Supplementary Note: Single and Paired Swaps in a Minibinder Against a YCII-Related Domain-Containing Protein

The surface covered by the binder is a charged, mostly helical face of the target, bordered by the edge of a strand region. The target is a YCII-related domain-containing protein from Actinomycetes, and the chain used may be one domain of it. The binder is a minibinder of 70 residues. Structures and binding outcomes alike were computed, the latter from a predicted interface score; nothing was measured.

Target sequence: MTDYIVLLFGDTEAWWDTPEEERKAAYDAHGRFTEELERRGHTVIGGAELPRASEARSLAPHATSATDGPWTETAEQLGGYYEVRTDDLDDLMEVCTILSATGDAVEVRRTLSEEESA

Starting binder sequence: NRRNGGFPFSRMLYYALLYILDDLVEEGAMDEEYAERRVEEAEAIEDEEERDEAFQDLFLEALAIVRERQ

In the starting model, helix 1 of the binder lay along the target's helical residues. Binder R11 formed a salt bridge with target E20, M12 and Y15 sat against target Y27, and Y19 rested on target D28, G31 and R32. Further along, binder D23 and E27 each paired with target R39 while lying near the like-charged target E35. Helix 3 of the binder added F59 against target T34, L63 against target E38, V66 among target E35, E38 and R39, and R67 in a salt bridge with target E38. Each trial below was compared with the baseline, meaning the best design up to that point.

Trial 1. The swap was E27R, in helix 1 of the binder. It was predicted to be neutral, and the baseline stayed as it was. The original glutamate made a salt bridge with target R39 but also sat near target E35, a like charge. The new arginine kept no lasting contact with the target. The favorable and unfavorable charge contacts of E27 may have roughly offset each other, so that losing both cost little.

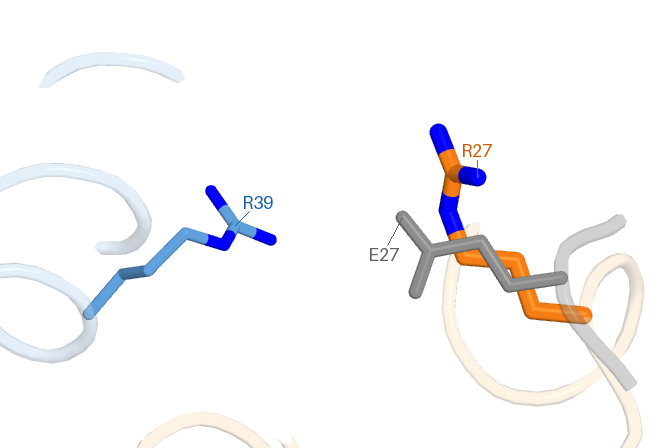
Close-up of E27R, with the old side chain in gray, the new one in orange and target residue R39 in blue. In every panel, a dashed line is a polar contact in that particular model; some don't hold up in repeat predictions, and the text doesn't count them.

Trial 2. The swap was L63Q, in helix 3 of the binder. It scored below the baseline, a plain predicted loss, and was not kept. Leucine had rested against target E38, whereas the model gave no trustworthy placement for the glutamine. A likely reason is that a polar side chain replaced a nonpolar one at a packed position.

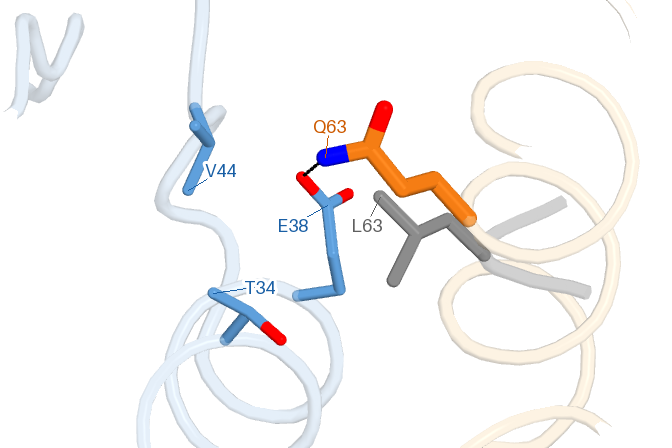
Close-up of L63Q, with target residues T34, E38 and V44.

Trial 3. The swap was R67I, also in helix 3 of the binder. It was computed to be strongly unfavorable, and the baseline was retained. R67 had formed a salt bridge with target E38; isoleucine carries no charge and could not replace it. Its modelled position was too uncertain to interpret, but the lost charge pairing probably mattered.

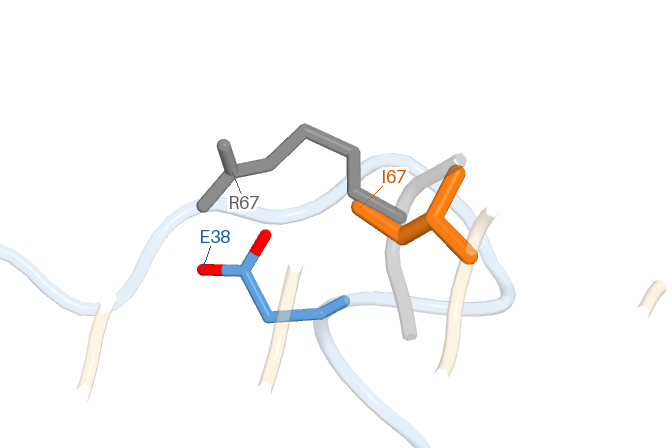
Close-up of R67I, with target residue E38.

Trial 4. Two neighboring swaps in helix 1 of the binder were made together, D22R + D23S. The pair was predicted to be deleterious and was dropped. D22 had no steady contact with the target, while D23 formed a salt bridge with target R39 and lay near target E35. Serine is uncharged, so the loss of that salt bridge may have contributed. Neither new side chain was placed reliably, and the trial cannot divide the loss between them.

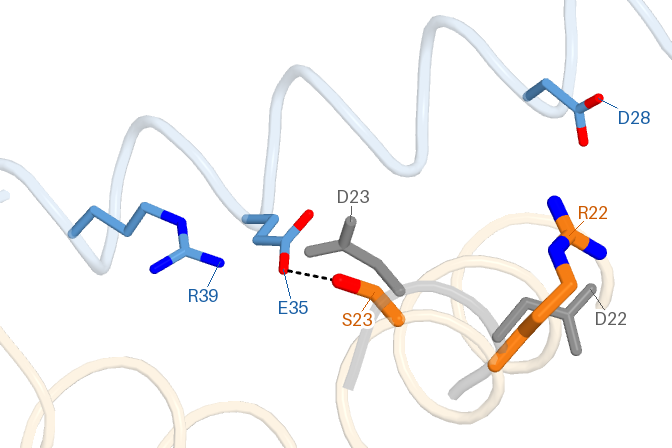
Close-up of D22R and D23S, with target residues D28, E35 and R39.

Trial 5. This trial joined R11P, in helix 1 of the binder, to L63Y, in helix 3. Together they scored below the baseline, which was left unchanged. R11 had paired with target E20 and lain against target Y27; L63 had rested on target E38. Proline has no charge with which to answer E20, a plausible part of the loss. The replacements had no dependable modelled positions, and the share of each swap is unknown.

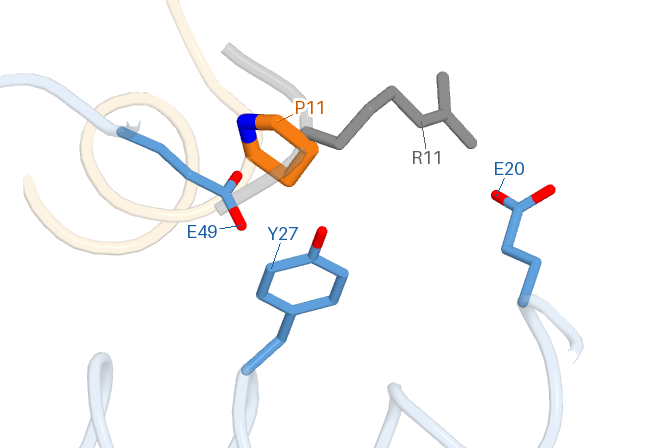
Close-up of R11P, with target residues E20, Y27 and E49.

Trial 6. Two swaps in the loop at the start of the binder came together, R3E + N4R. The pair was predicted to be beneficial, a plain gain, and became the new baseline. Neither original residue held a steady contact with the target. Afterwards E3 still had none, but R4 formed a salt bridge with target E38, and the side chain of binder R67 gained a hydrogen bond to the backbone of target G41. The new opposite-charge pairing may explain part of the gain, though the swaps were never separated.

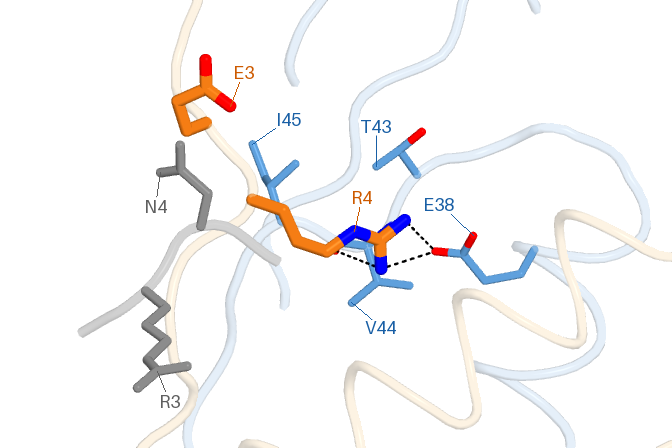
Close-up of R3E and N4R, with target residues E38, T43, V44 and I45.

Trial 7. The swap was I20V, in helix 1 of the binder. A predicted loss of ordinary size followed, and the baseline held. Isoleucine had touched target G31 and E35; valine kept only the contact with G31. Valine is the smaller side chain, which probably accounts for the reduced packing.

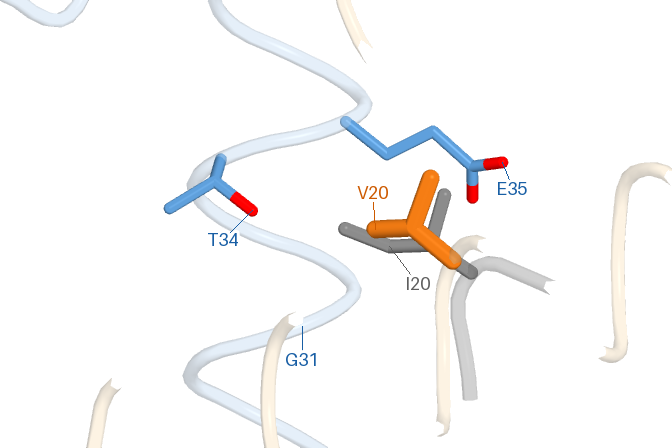
Close-up of I20V, with target residues G31, T34 and E35.

Trial 8. The swap was Q70R, at the last residue of the binder. It was computed to be unfavorable and was not carried forward. Q70 had lain against target R39. The arginine stayed there and also reached target G41, while binder R67 lost its own contacts with G41. Placing a positive charge beside target R39 may have been costly, and the disturbance at R67 points the same way.

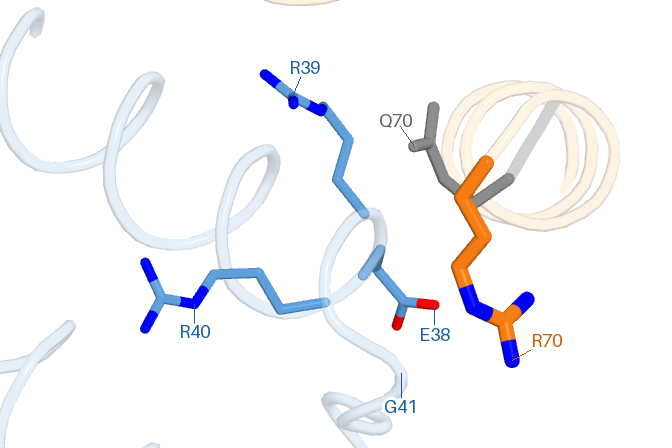
Close-up of Q70R, with target residues E38, R39, R40 and G41.

Trial 9. The swap was R67T, in helix 3 of the binder. It scored far below the baseline, which remained in place. In that baseline R67 formed a salt bridge with target E38, hydrogen bonds to target T43 and to the backbone of target G41, and a packing contact with G41. The position of the threonine could not be modelled with confidence. Like the isoleucine tried earlier, threonine is uncharged, so the missing partner for E38 is a reasonable explanation for both losses.

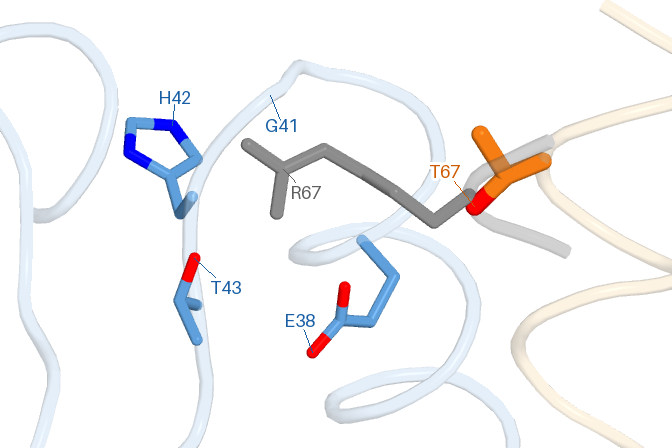
Close-up of R67T, with target residues E38, G41, H42 and T43.

Trial 10. The paired swaps were F7H, in the binder's first loop, and Y19R, in helix 1. The combination was predicted to be strongly deleterious and was set aside. F7 had lain against target V44, G46 and G47, and Y19 against target D28, G31 and R32. Histidine is more polar than phenylalanine, and the new arginine would bring a positive charge toward target R32; either could have hurt. Neither replacement had a reliable pose, and the two effects cannot be told apart.

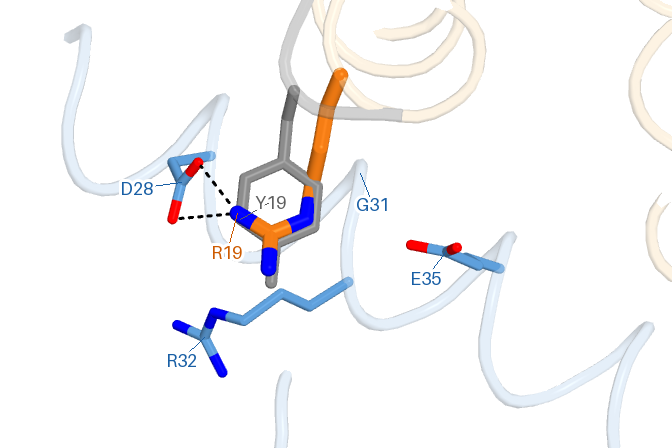
Close-up of Y19R, with target residues D28, G31, R32 and E35.

Trial 11. The swap was L60F, in helix 3 of the binder. A large predicted gain resulted, and the design with F60 became the new baseline. Leucine had made no steady contact with the target, whereas phenylalanine settled against target V44 and I45. Binder F7 also gained contacts with target A48 and Y82, while binder I20 lost its contact with target E35. The likely reason is that the larger aromatic side chain reached a nonpolar patch that leucine had left uncovered.

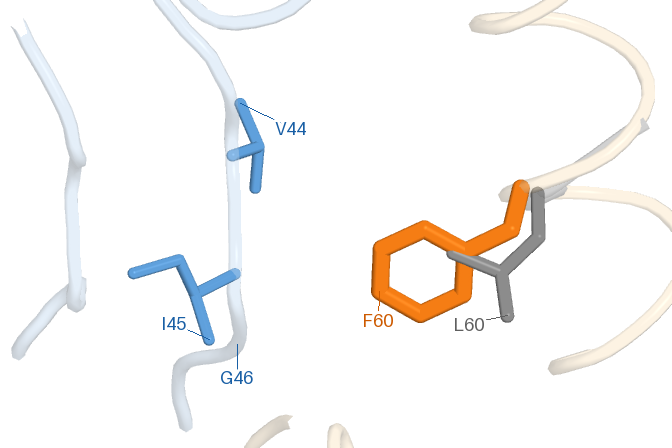
Close-up of L60F, with target residues V44, I45 and G46.

Trial 12. The swap was D23R, in helix 1 of the binder. It was computed to be highly unfavorable, so the baseline stood. The aspartate had paired with target R39 and sat near target E35. The arginine reversed this, pairing with E35 but lying near the like-charged R39. At the same time the backbone hydrogen bond between binder G6 and target G47 disappeared, as did the contacts of binder F7 with target A48 and Y82. The lost pairing with R39 probably contributed, as it may have with serine here.

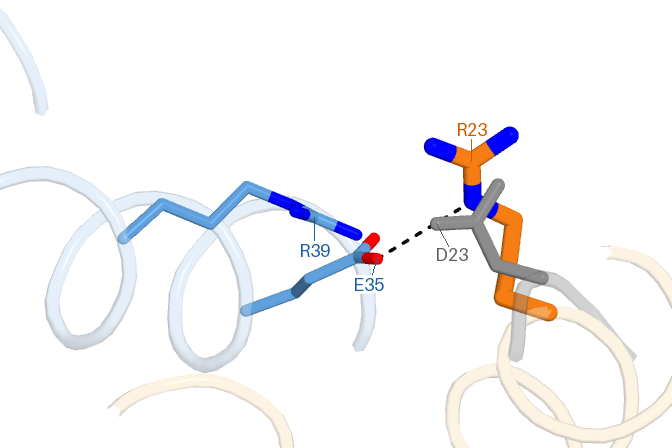
Close-up of D23R, with target residues E35 and R39.

Trial 13. The swap was Y14F, in helix 1 of the binder. It scored far below the baseline and was rejected. Neither the tyrosine nor the phenylalanine held a steady contact with the target, so direct contacts do not explain the result. Elsewhere, binder G6 lost its backbone hydrogen bond to target G47, F7 left target A48 and Y82, and binder R11 came near target R23, a like charge. How removing one hydroxyl group led to these changes is unclear.

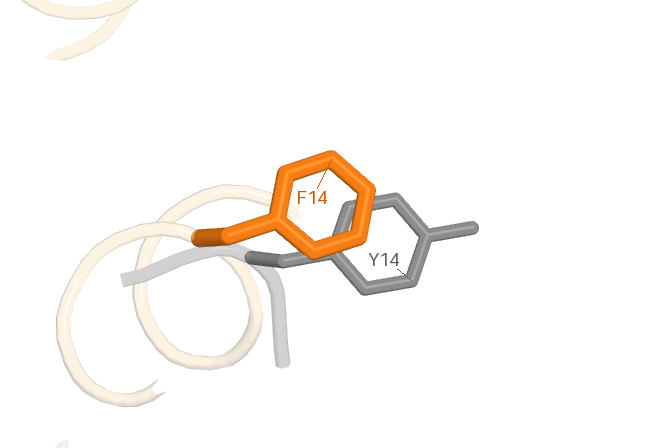
Close-up of Y14F, where no target residue is close enough to be drawn.

Trial 14. The swap was A16V, in helix 1 of the binder. It was predicted to be strongly deleterious, and the baseline did not change. Alanine had only light contact with target Y27, H30 and G31. Valine touched more, resting on target H30, G31 and T34, yet the G6 hydrogen bond to target G47 was lost, along with F7's contacts with target A48 and Y82. The extra bulk may have fitted locally at the expense of the loop.

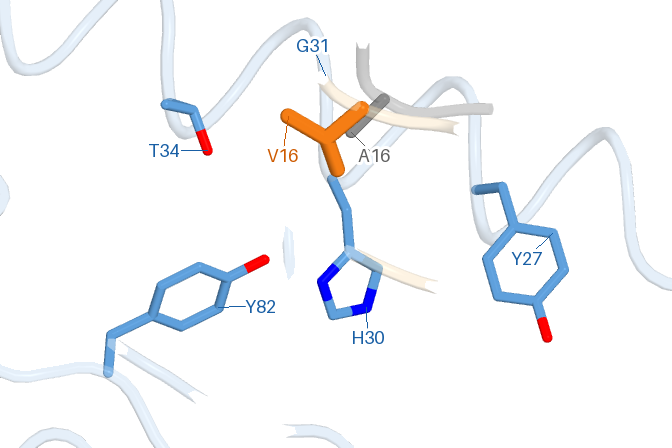
Close-up of A16V, with target residues Y27, H30, G31, T34 and Y82.

Trial 15. Here A16V was combined with Q70R at the binder's last residue. The double swap brought a large predicted loss and went no further. V16 again rested on target H30, G31 and T34, and R70 touched target R39 and G41. Binder G6 lost its hydrogen bond to target G47, and F7 lost target G47 and A48. Both swaps had been unfavorable alone, A16V strongly so, and the added bulk at position 16 remains a plausible cause.

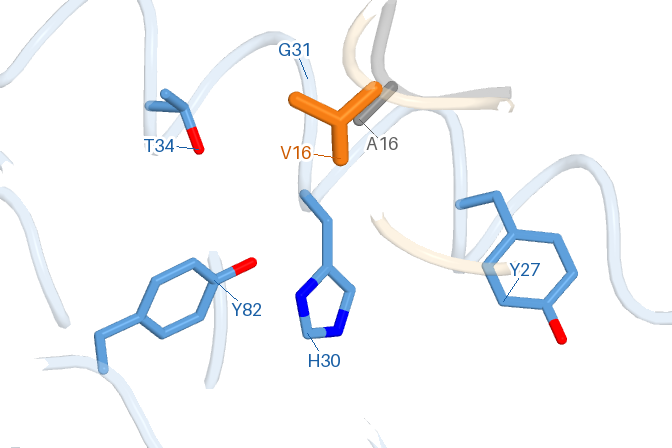
Close-up of A16V from the A16V + Q70R design, with target residues Y27, H30, G31, T34 and Y82.

Trial 16. S10D, in the binder's first loop, was joined to A16V. This pair also scored far below the baseline, which was kept. S10 had formed a hydrogen bond with target E49; D10 formed one with the backbone of E49 instead. V16 made the same contacts as before, and the losses at binder G6 and F7 recurred. Since A16V was strongly unfavorable by itself, the result says little about S10D.

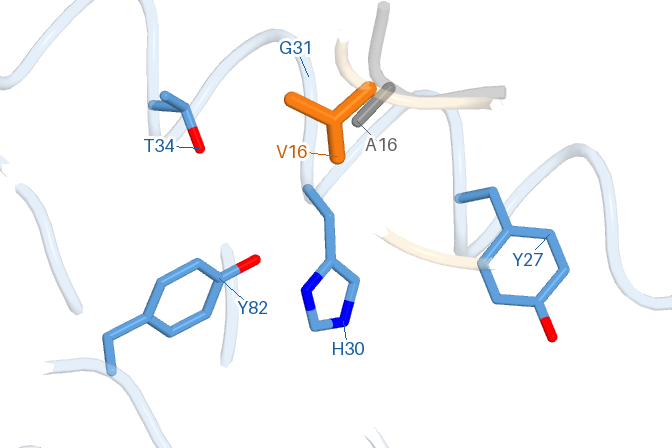
Close-up of A16V from the S10D + A16V design, with target residues Y27, H30, G31, T34 and Y82.

Trial 17. The swap was G5Y, in the binder's first loop. It was computed to be strongly unfavorable and was discarded. Glycine had lightly touched target I45 and E83, but tyrosine held no steady contact with the target. The neighboring G6 lost its hydrogen bond to target G47, and F7 lost target A48. A side chain this large was probably hard to accommodate in the loop.

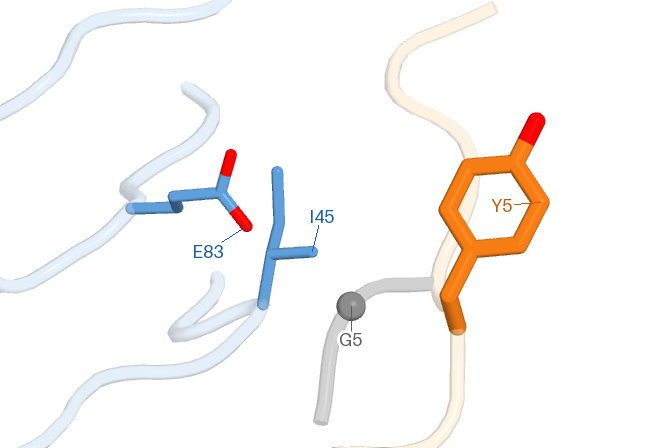
Close-up of G5Y, with target residues I45 and E83.

Trial 18. Two adjacent swaps in helix 1 of the binder were made together, L13M + Y14F. The pair was predicted to be strongly deleterious, leaving the baseline intact. L13 had no steady contact with the target, and M13 only grazed target Y82; position 14 made none before or after. The G6 and F7 contacts with the target strands were again reduced. Y14F had given a large loss alone, so the effect of L13M cannot be judged.

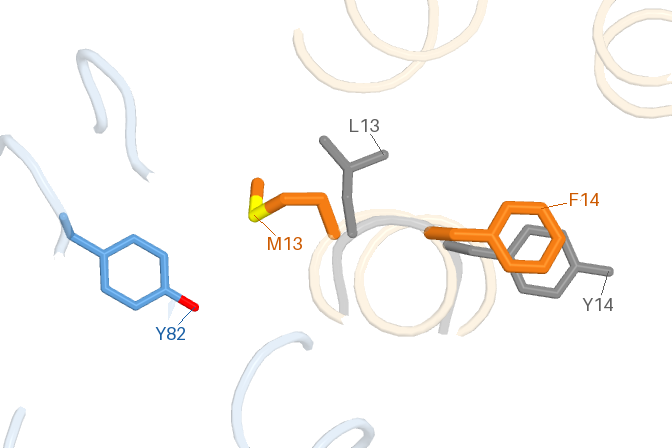
Close-up of L13M and Y14F, with target residue Y82.

The best design overall carried R3E, N4R and L60F, and was predicted to be far better than the starting design.

Final binder sequence: NRERGGFPFSRMLYYALLYILDDLVEEGAMDEEYAERRVEEAEAIEDEEERDEAFQDLFFEALAIVRERQ

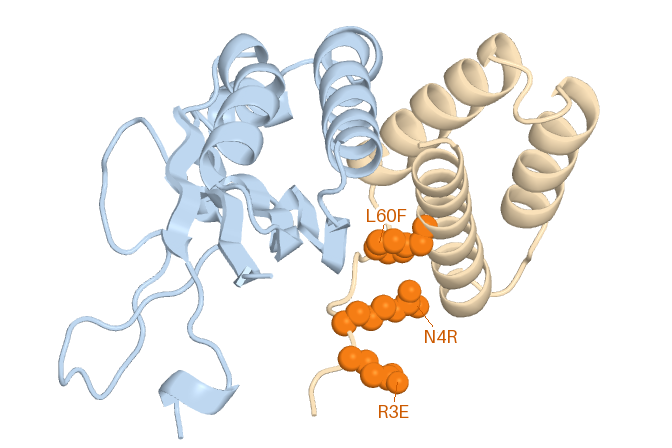
The whole final complex, with the target in pale blue, the binder in pale orange and the side chains that differ from the start shown as orange spheres.

What this target wants from a binder. The predictions favored charges matched to the target's helical face. Position 67 called for a positive side chain opposite target E38, since both uncharged replacements gave large losses. Position 23 favored a negative one near target R39, although serine there was tried only alongside D22R. Position 27 tolerated a reversal of charge. An arginine at position 4 may help by pairing with target E38, but it was tested only together with R3E.

Against the target strands, an aromatic side chain at position 60 was favored, covering V44 and I45. Leucine was preferred to glutamine at position 63, and isoleucine to valine at position 20. The models also favored keeping the first loop close to target G47 and A48: glycine suited position 5, while F7 remains a reasonable but unisolated choice.

The predictions advise against bulk at position 16, where valine was unfavorable every time, and against a positive charge at position 70 near target R39. Tyrosine was favored at position 14 for reasons the contacts do not reveal. R11 and Y19 were changed only in pairs, so keeping them is a cautious choice, not a demonstrated need.